# Editing a nanobody against a Bowmanella histidine kinase

The target is a histidine kinase from Bowmanella, or possibly one domain of it.

Target sequence: MHSHQGPIHQLVHDARRPLNNISMQAEMLKLLAKKGADESQLIDAADKIVRYCKECSHILEAVSEQAEADGTGHPHNRAE

Starting nanobody, numbered sequentially along the chain: QVQLQESGGGLVQAGGSLRLSCAGSGRNSRIINAAWFRQAPGKEREFVSSIDWSGGLTVYRDSVKGRFTIARDNAANAVYLQMNSLKPEDTAVYYCAAEFSPDGDVYWGQGTQVTVSS

Here is the predicted structure of the unmutated complex.
Amino acid sequence: MHSHQGPIHQLVHDARRPLNNISMQAEMLKLLAKKGADESQLIDAADKIVRYCKECSHILEAVSEQAEADGTGHPHNRAE
Amino acid sequence: QVQLQESGGGLVQAGGSLRLSCAGSGRNSRIINAAWFRQAPGKEREFVSSIDWSGGLTVYRDSVKGRFTIARDNAANAVYLQMNSLKPEDTAVYYCAAEFSPDGDVYWGQGTQVTVSS
């Protein structure tokens, strides 16, 4: 399998960061729940997970836009 | 800017010990909650241990309980993973992750290789 999609490859790599952050916050949520932390701490951890999910969604939009640009052949400032 | 710097990995025989360190640096770089993850070749990254800001709450994956100890030194702005009774199945790249004050943003280290030979 040959990969010559540098910009899409970079965007996919960038998406790993919010996914890893979700994993970290989910493990913190489990720690807090296991130790009987109060409701506000649990909600805060969950809110951070939602924030990272939105970041991931934004990167996926950028992947879709890049795929459209590559597929249409439109020169998006390639002379730069 | 906030950075995490990992150290302490290496090659060790089964039954041996290693101590991993993870130090935070940069402006406004106080580590709040932290965790260690690991990733073996061809496998997904997996949770190892976590510690809260106070050091009073810790969690371990079942397979490392009793062998690994997570600790923190807030004066050094660092988190540690003491790994005893190492087994070949502990071989992986170990990653430190931490939330940083004041925003609670998560940062990850570059990873440090731990190789346990039989």
């Amino acid at each position: 399998m040959h990969s010559h999609q540098g910009p899409i490859h970079q965007l996919v790599h960038d998406a790993r960061r919010p996914l890893n952050n979700i994993s970290m916050q989910a493990e913190m949520l489990k720690l807090l729940a296991k130790k009987g932390a109060d409701e506000s701490q649990l909600i805060d951890a969950a809110d951070k997970i939602v924030r990272y999910c939105k970041e991931c969604s934004h990167i996926l939009e950028a992947v879709s836009e890049q795929a459209e640009a590559d597929g249409t052949g439109h020169p998006h400032n390639r002379a730069e | 800017q906030v950075q995490l710097q990992e150290s302490g990995g290496g090659l060790v025989q089964a039954g041996g010990s290693l101590r991993l360190s993870c130090a935070g640096s940069g402006r406004n770089s106080r580590i709040i909650n932290a965790a260690w993850f690991r990733q073996a070749p061809g496998k997904e990254r997996e949770f190892v241990s976590s510690i809260d800001w106070s050091g009073g709450l810790t969690v371990y994956r079942d397979s490392v309980k009793g062998r690994f100890t997570i600790a923190r030194d807030n004066a050094a702005n660092a988190v540690y993973l003491q790994m005893n009774s190492l087994k070949p199945e502990d071989t992986a790249v170990y990653y430190c992750a931490a939330e940083f004050s004041p925003d609670g943003d998560v940062y990850w280290g570059q990873g440090t290789q731990v190789t346990v030979s039989s």

All structures and binding effects described here are predicted by computation, not measured in the laboratory.

## Step 1: S50R

In the S50R variant, the binder's predicted hold on the target is weaker than in the starting design. Ser50, in CDR2, only grazes the target's Met28 and Leu31, and with arginine there the complex has no reliable pose. A long, charged side chain is probably a poor match for these two hydrophobic neighbours.

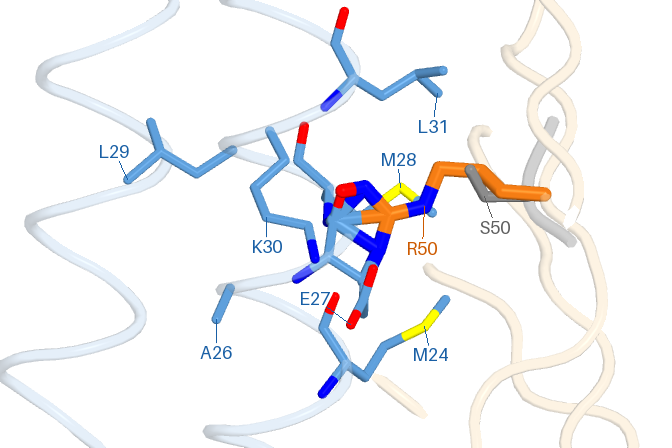
S50R near target Glu27, Met28 and Leu31, with the old side chain gray, the new one orange and target residues blue. Only one of the repeated predictions is pictured each time, with dashes for its possible hydrogen bonds; the text goes by what most predictions agree on, which may be fewer bonds.

## Step 2: A97M

According to the prediction, A97M binds far worse than the starting design, which is still the best so far. Ala97, in CDR3, rests its methyl group against the target's Met24. The variant cannot be placed with confidence. Methionine keeps the hydrophobic character, so the likely trouble is its extra length.

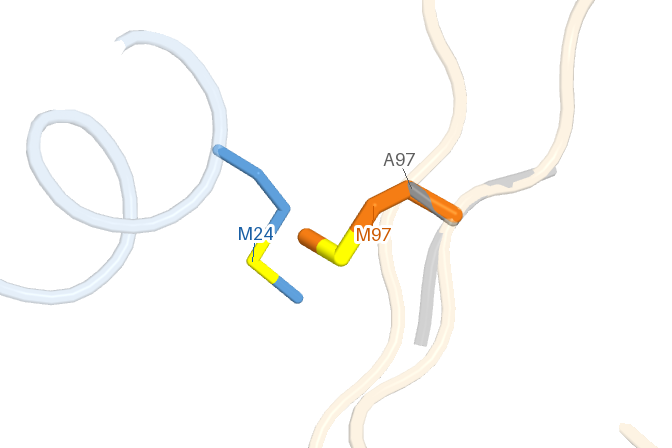
A97M beside target Met24, with the variant laid onto the earlier design's pose.

## Step 3: A35I

A35I is probably a looser binder than the best design so far. Ala35, in CDR1, makes only glancing contact with the target's Met24. Isoleucine might seem a way to build on that contact, but no dependable binding geometry emerges, which suggests there is too little room for a branched side chain.

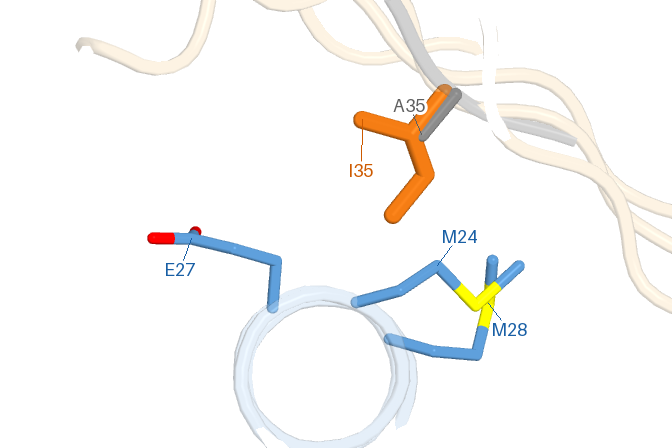
A35I with target Met24, Glu27 and Met28.

## Step 4: N33Q

With N33Q, binding is expected to decrease relative to the best design so far. Asn33, in CDR1, lies against the target's Met28. Glutamine carries the same amide one methylene farther out, yet leaves the pose uncertain. The shorter reach may fit better, though there are no new contacts to confirm it. The starting design stays in place.

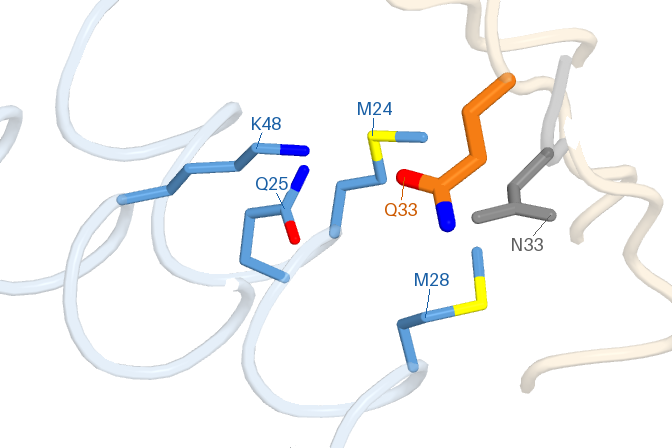
N33Q with target Met24, Gln25, Met28 and Lys48.

## Step 5: V106I

In the V106I variant, the modelled grip on the target is much stronger. Val106, in CDR3, contacts the target's Asn21 and Met24. Isoleucine keeps both and also reaches Gln25 and Tyr52. Farther away, the binder's Ser50 settles against target Leu31, and its Leu57 against target Lys34.

My reading is that one extra carbon fills available space while preserving valine's branched shape, letting the whole face seat more closely. V106I is carried forward, and this becomes the best design so far.

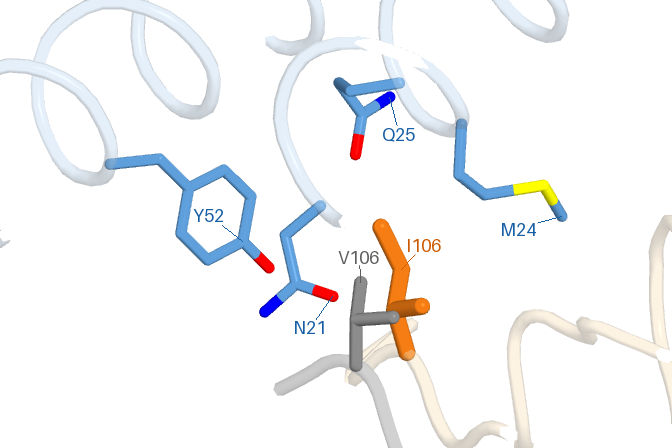
V106I with target Asn21, Met24, Gln25 and Tyr52.

## Step 6: A98F

The prediction has A98F binding far worse than the best design so far. Ala98, in CDR3, scarcely meets the target's Met24, and the phenylalanine variant finds no convincing pose. A light contact need not mean an empty pocket: the ring may crowd the interface or disturb the base of the loop.

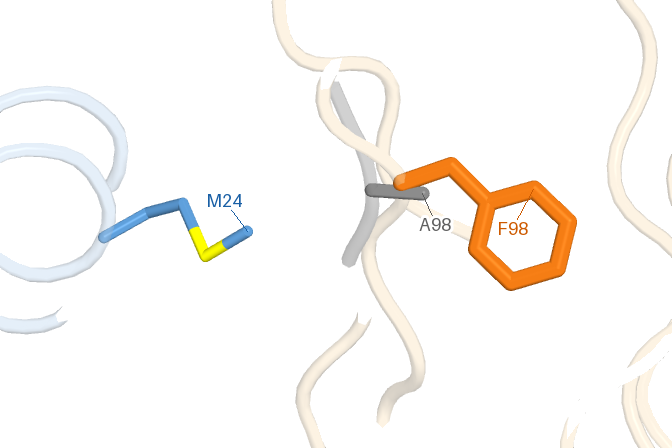
A98F near target Met24, with the variant superimposed on the earlier design's pose.

## Step 7: E99G

E99G comes out as probably looser than the best design so far. In that design Glu99, in CDR3, hydrogen-bonds to the target's Gln25 and lies against Met28. Glycine merely brushes target Met24 and Met28. The binder's Ile106 picks up a contact with Met28, but that apparently cannot make up for losing a hydrogen bond and a side chain's worth of packing. Glycine may also make the loop more flexible.

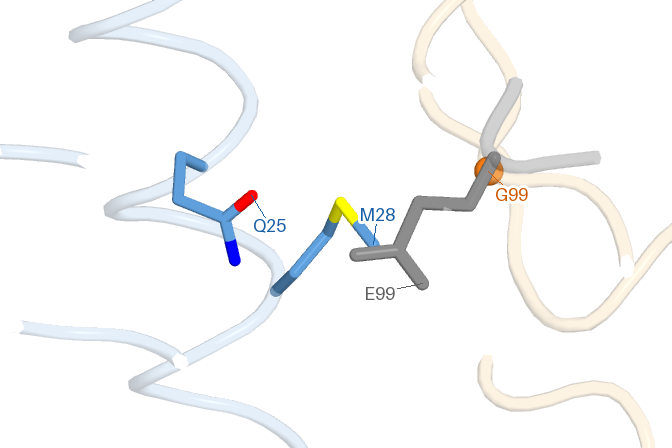
E99G with target Gln25 and Met28.

## Step 8: T58I + A98L + I106Y

With T58I + A98L + I106Y, binding is expected to fall sharply from the best design so far. Beforehand, Thr58 in CDR2 makes a backbone hydrogen bond to the target's Lys34, Ala98 grazes Met24, and Ile106 fits against Asn21, Met24, Gln25 and Tyr52. Afterwards there is no trustworthy pose. Enlarging two CDR3 residues near Met24 could overfill the site, but no single edit can be blamed.

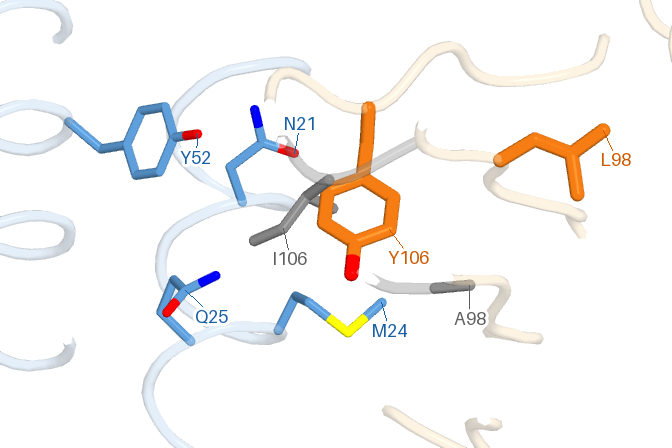
I106Y and A98L with target Asn21, Met24, Gln25 and Tyr52.

## Step 9: A34I + S50W + I51L

In the A34I + S50W + I51L variant, the computed hold is much weaker than in the best design so far. Trp50 touches the target's Met28 as well as the Leu31 that serine reached. Position 34 in CDR1 loses its faint contacts with target Met24 and Met28, and position 51 in CDR2 loses its own with Leu31.

Elsewhere, the binder's Phe47 and Val59 gain Leu31, and Glu99 forms a salt bridge with target Lys48. However, binder Ala35, Arg45 and Leu57 let go of target Met24, Asn20 and Lys34, respectively. The binder seems to shift, gaining around Leu31 at the expense of contacts on either side.

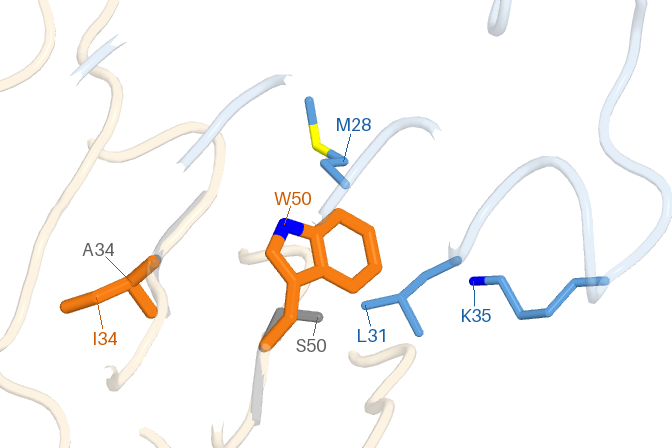
S50W and A34I with target Met28, Leu31 and Lys35, the old binder laid onto the new pose.

## Step 10: A34M + I51M + A98P

A34M + I51M + A98P is predicted to bind far worse than the best design so far. The binder's Met34 only skims target Met24, Met51 trades a faint touch on Leu31 for one on Met28, and Pro98 has no lasting contact. Binder Val59 gains Leu31 and Glu99 pairs with Lys48, but Ser50, Leu57 and Ala97 lose their packing on target Leu31, Lys34 and Met24. Since the edited residues hardly meet the target, I suspect an indirect effect on the binder's shape.

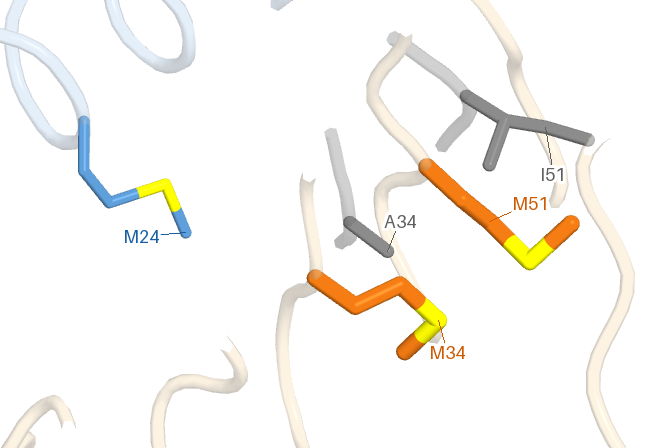
A34M and I51M near target Met24.

## Step 11: L57F + A97F + E99D

L57F + A97F + E99D is probably much looser than the best design so far. Leu57, in CDR2, had covered the target's Leu31, Lys34 and Lys35, Ala97 had rested on Met24, and Glu99 had engaged Gln25 and Met28. The variant's placement is unresolved. Phe97 is a suspect, given the result with methionine there, and aspartate may be too short to replace glutamate. This combination says little about Phe57 itself.

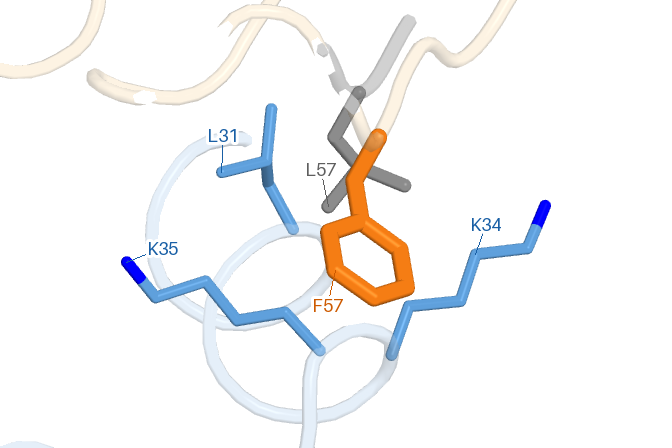
L57F with target Leu31, Lys34 and Lys35.

## Step 12: A35Y

With A35Y, binding is expected to drop steeply relative to the best design so far, where the binder's Ala35 sits against target Met24. With tyrosine, no pose is well supported. Taken together with isoleucine in step 3, this points to a snug site that accommodates a methyl group and little more.

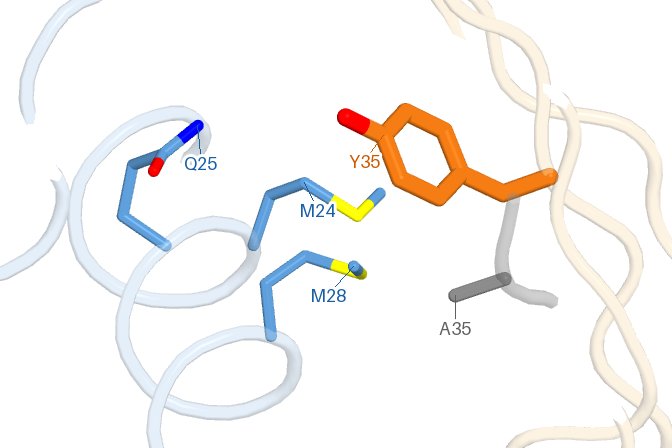
A35Y with target Met24, Gln25 and Met28.

## Step 13: A34V

In the A34V variant, the predicted hold is weaker than in the best design so far. The binder's Ala34 grazes target Met24 and Met28, while valine grazes only Met24. Binder Val59 gains Leu31 and Glu99 gains the Lys48 salt bridge, but Glu99 comes off Met28 and Ile106 off Gln25. Even this modest enlargement appears to unsettle the neighbouring CDR3 packing.

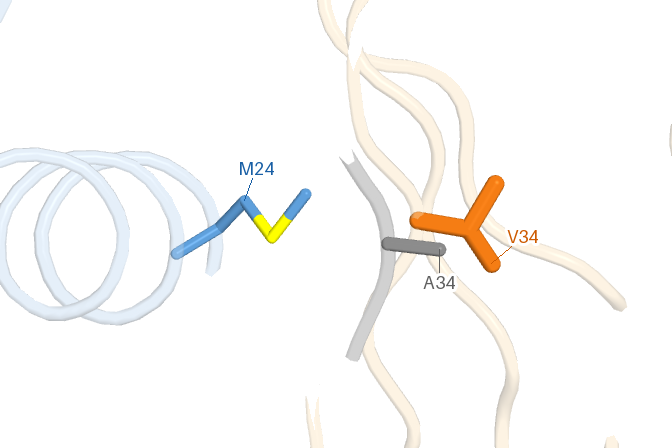
A34V near target Met24.

## Step 14: N33W + A35D + A98L

The calculation has N33W + A35D + A98L binding far worse than the best design so far. In that design, the binder's Asn33 contacts target Met28 and Leu31, Ala35 contacts Met24, and Ala98 lies at the edge of Met24. The variant has no credible pose. Added bulk and a carboxylate beside a hydrophobic methionine are both plausible causes, and they cannot be separated here.

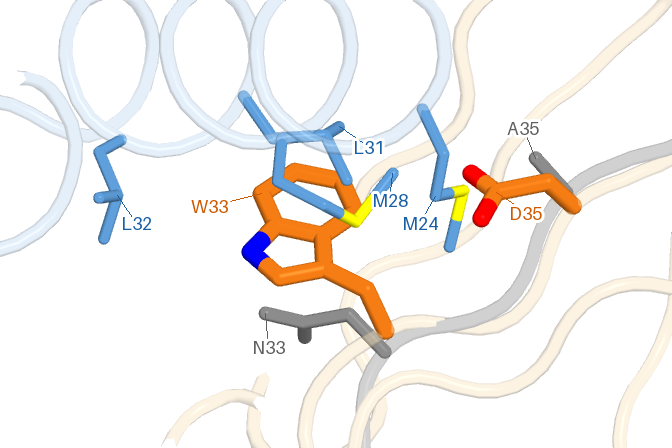
N33W and A35D with target Met24, Met28, Leu31 and Leu32, the variant laid onto the earlier design's pose.

## Step 15: A34P + L57H + T58S

A34P + L57H + T58S is probably looser than the best design so far. His57 retains only target Lys35 of leucine's three partners, giving up Leu31 and Lys34. Ser58 keeps the hydrogen bond to target Lys34, as one would expect of a backbone interaction, and Pro34 still skims Met24 but not Met28. Binder Glu99 gains the Lys48 salt bridge while Ser50 loses Leu31. A polar ring at 57 may suit this patch poorly, although the proline could also contribute.

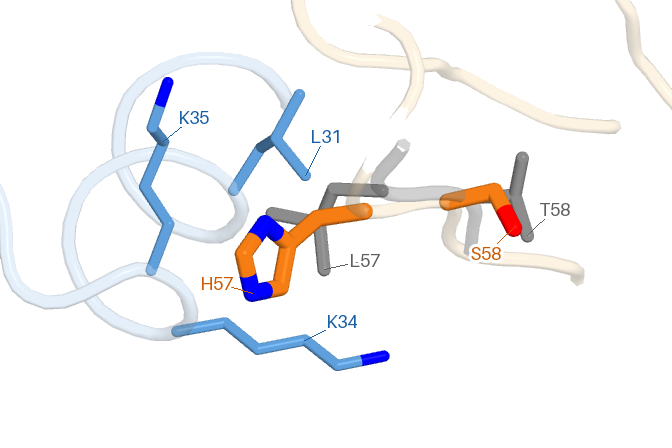
L57H and T58S with target Leu31, Lys34 and Lys35.

## Step 16: W53L + L57F + F100V

With W53L + L57F + F100V, binding is expected to increase over the best design so far. Phe57 keeps all of leucine's partners on the target, and its ring plausibly offers a broader surface to Leu31 and the aliphatic stems of Lys34 and Lys35. In CDR2, Leu53 gives up tryptophan's faint touch on Lys35. In CDR3, position 100 has no persistent contact before or after.

The binder's Gly104 gains a backbone hydrogen bond to target Lys48, Glu99 forms its salt bridge with that lysine, and Val59 meets Leu31. Ser50 loses Leu31, and Glu99 loses Met28. The salt bridge and the Val59 contact also appeared in variants predicted to be weaker, so they alone do not explain the gain. All three edits are carried forward, with none individually credited.

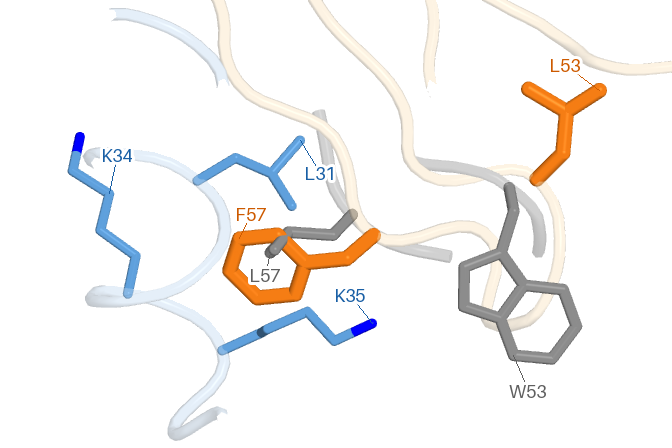
L57F and W53L with target Leu31, Lys34 and Lys35.

## The final design

The best design overall carries W53L + L57F + F100V + V106I. It is predicted to bind far better than the starting nanobody, with moderate confidence in the modelled interface.

Final sequence: QVQLQESGGGLVQAGGSLRLSCAGSGRNSRIINAAWFRQAPGKEREFVSSIDLSGGFTVYRDSVKGRFTIARDNAANAVYLQMNSLKPEDTAVYYCAAEVSPDGDIYWGQGTQVTVSS

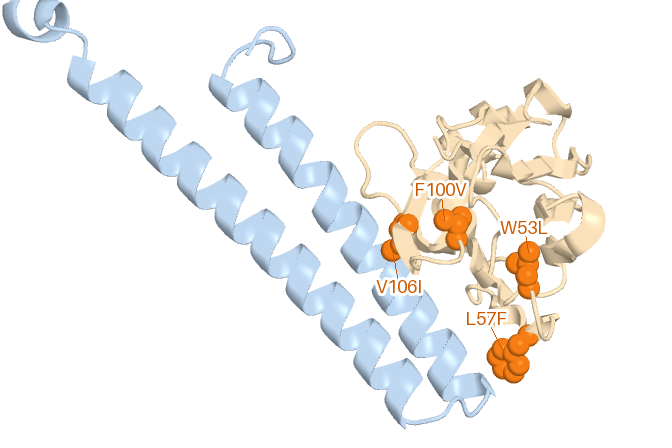
The final complex, with the target pale blue, the binder pale orange and side chains that differ from the start as orange spheres.

## What this target wants from a binder

The predictions favor a close fit around Met24, on a helical stretch of the target running from Asn20 to Lys35. The binder surrounds this methionine with small alanines at 35 and 97, Ile106, and the framework aromatics Phe37 and Trp108. Isoleucine at 106, which also reaches target Tyr52, is the only edit shown to improve predicted binding on its own.

Along the helix, the favored design keeps a short Asn33 against target Met28 and sets hydrophobic Phe57 and Val59 against Leu31, with Phe57 also covering Lys34 and Lys35. Acidic side chains meet the target's lysines: binder Asp52 pairs with Lys35, and Glu99 with Lys48, which also bonds to the Gly104 backbone. In the framework, Arg45 contacts target Asn20, Phe37 and Phe47 contact Glu27, and Trp108 hydrogen-bonds to Asn21, though none of these positions was varied.

The predictions disfavor enlarging the binder's alanines at 34, 35, 97 and 98, lengthening Asn33, placing arginine at 50 or stripping away the Glu99 side chain. Around Met24, a residue that makes little contact does not necessarily have room to grow.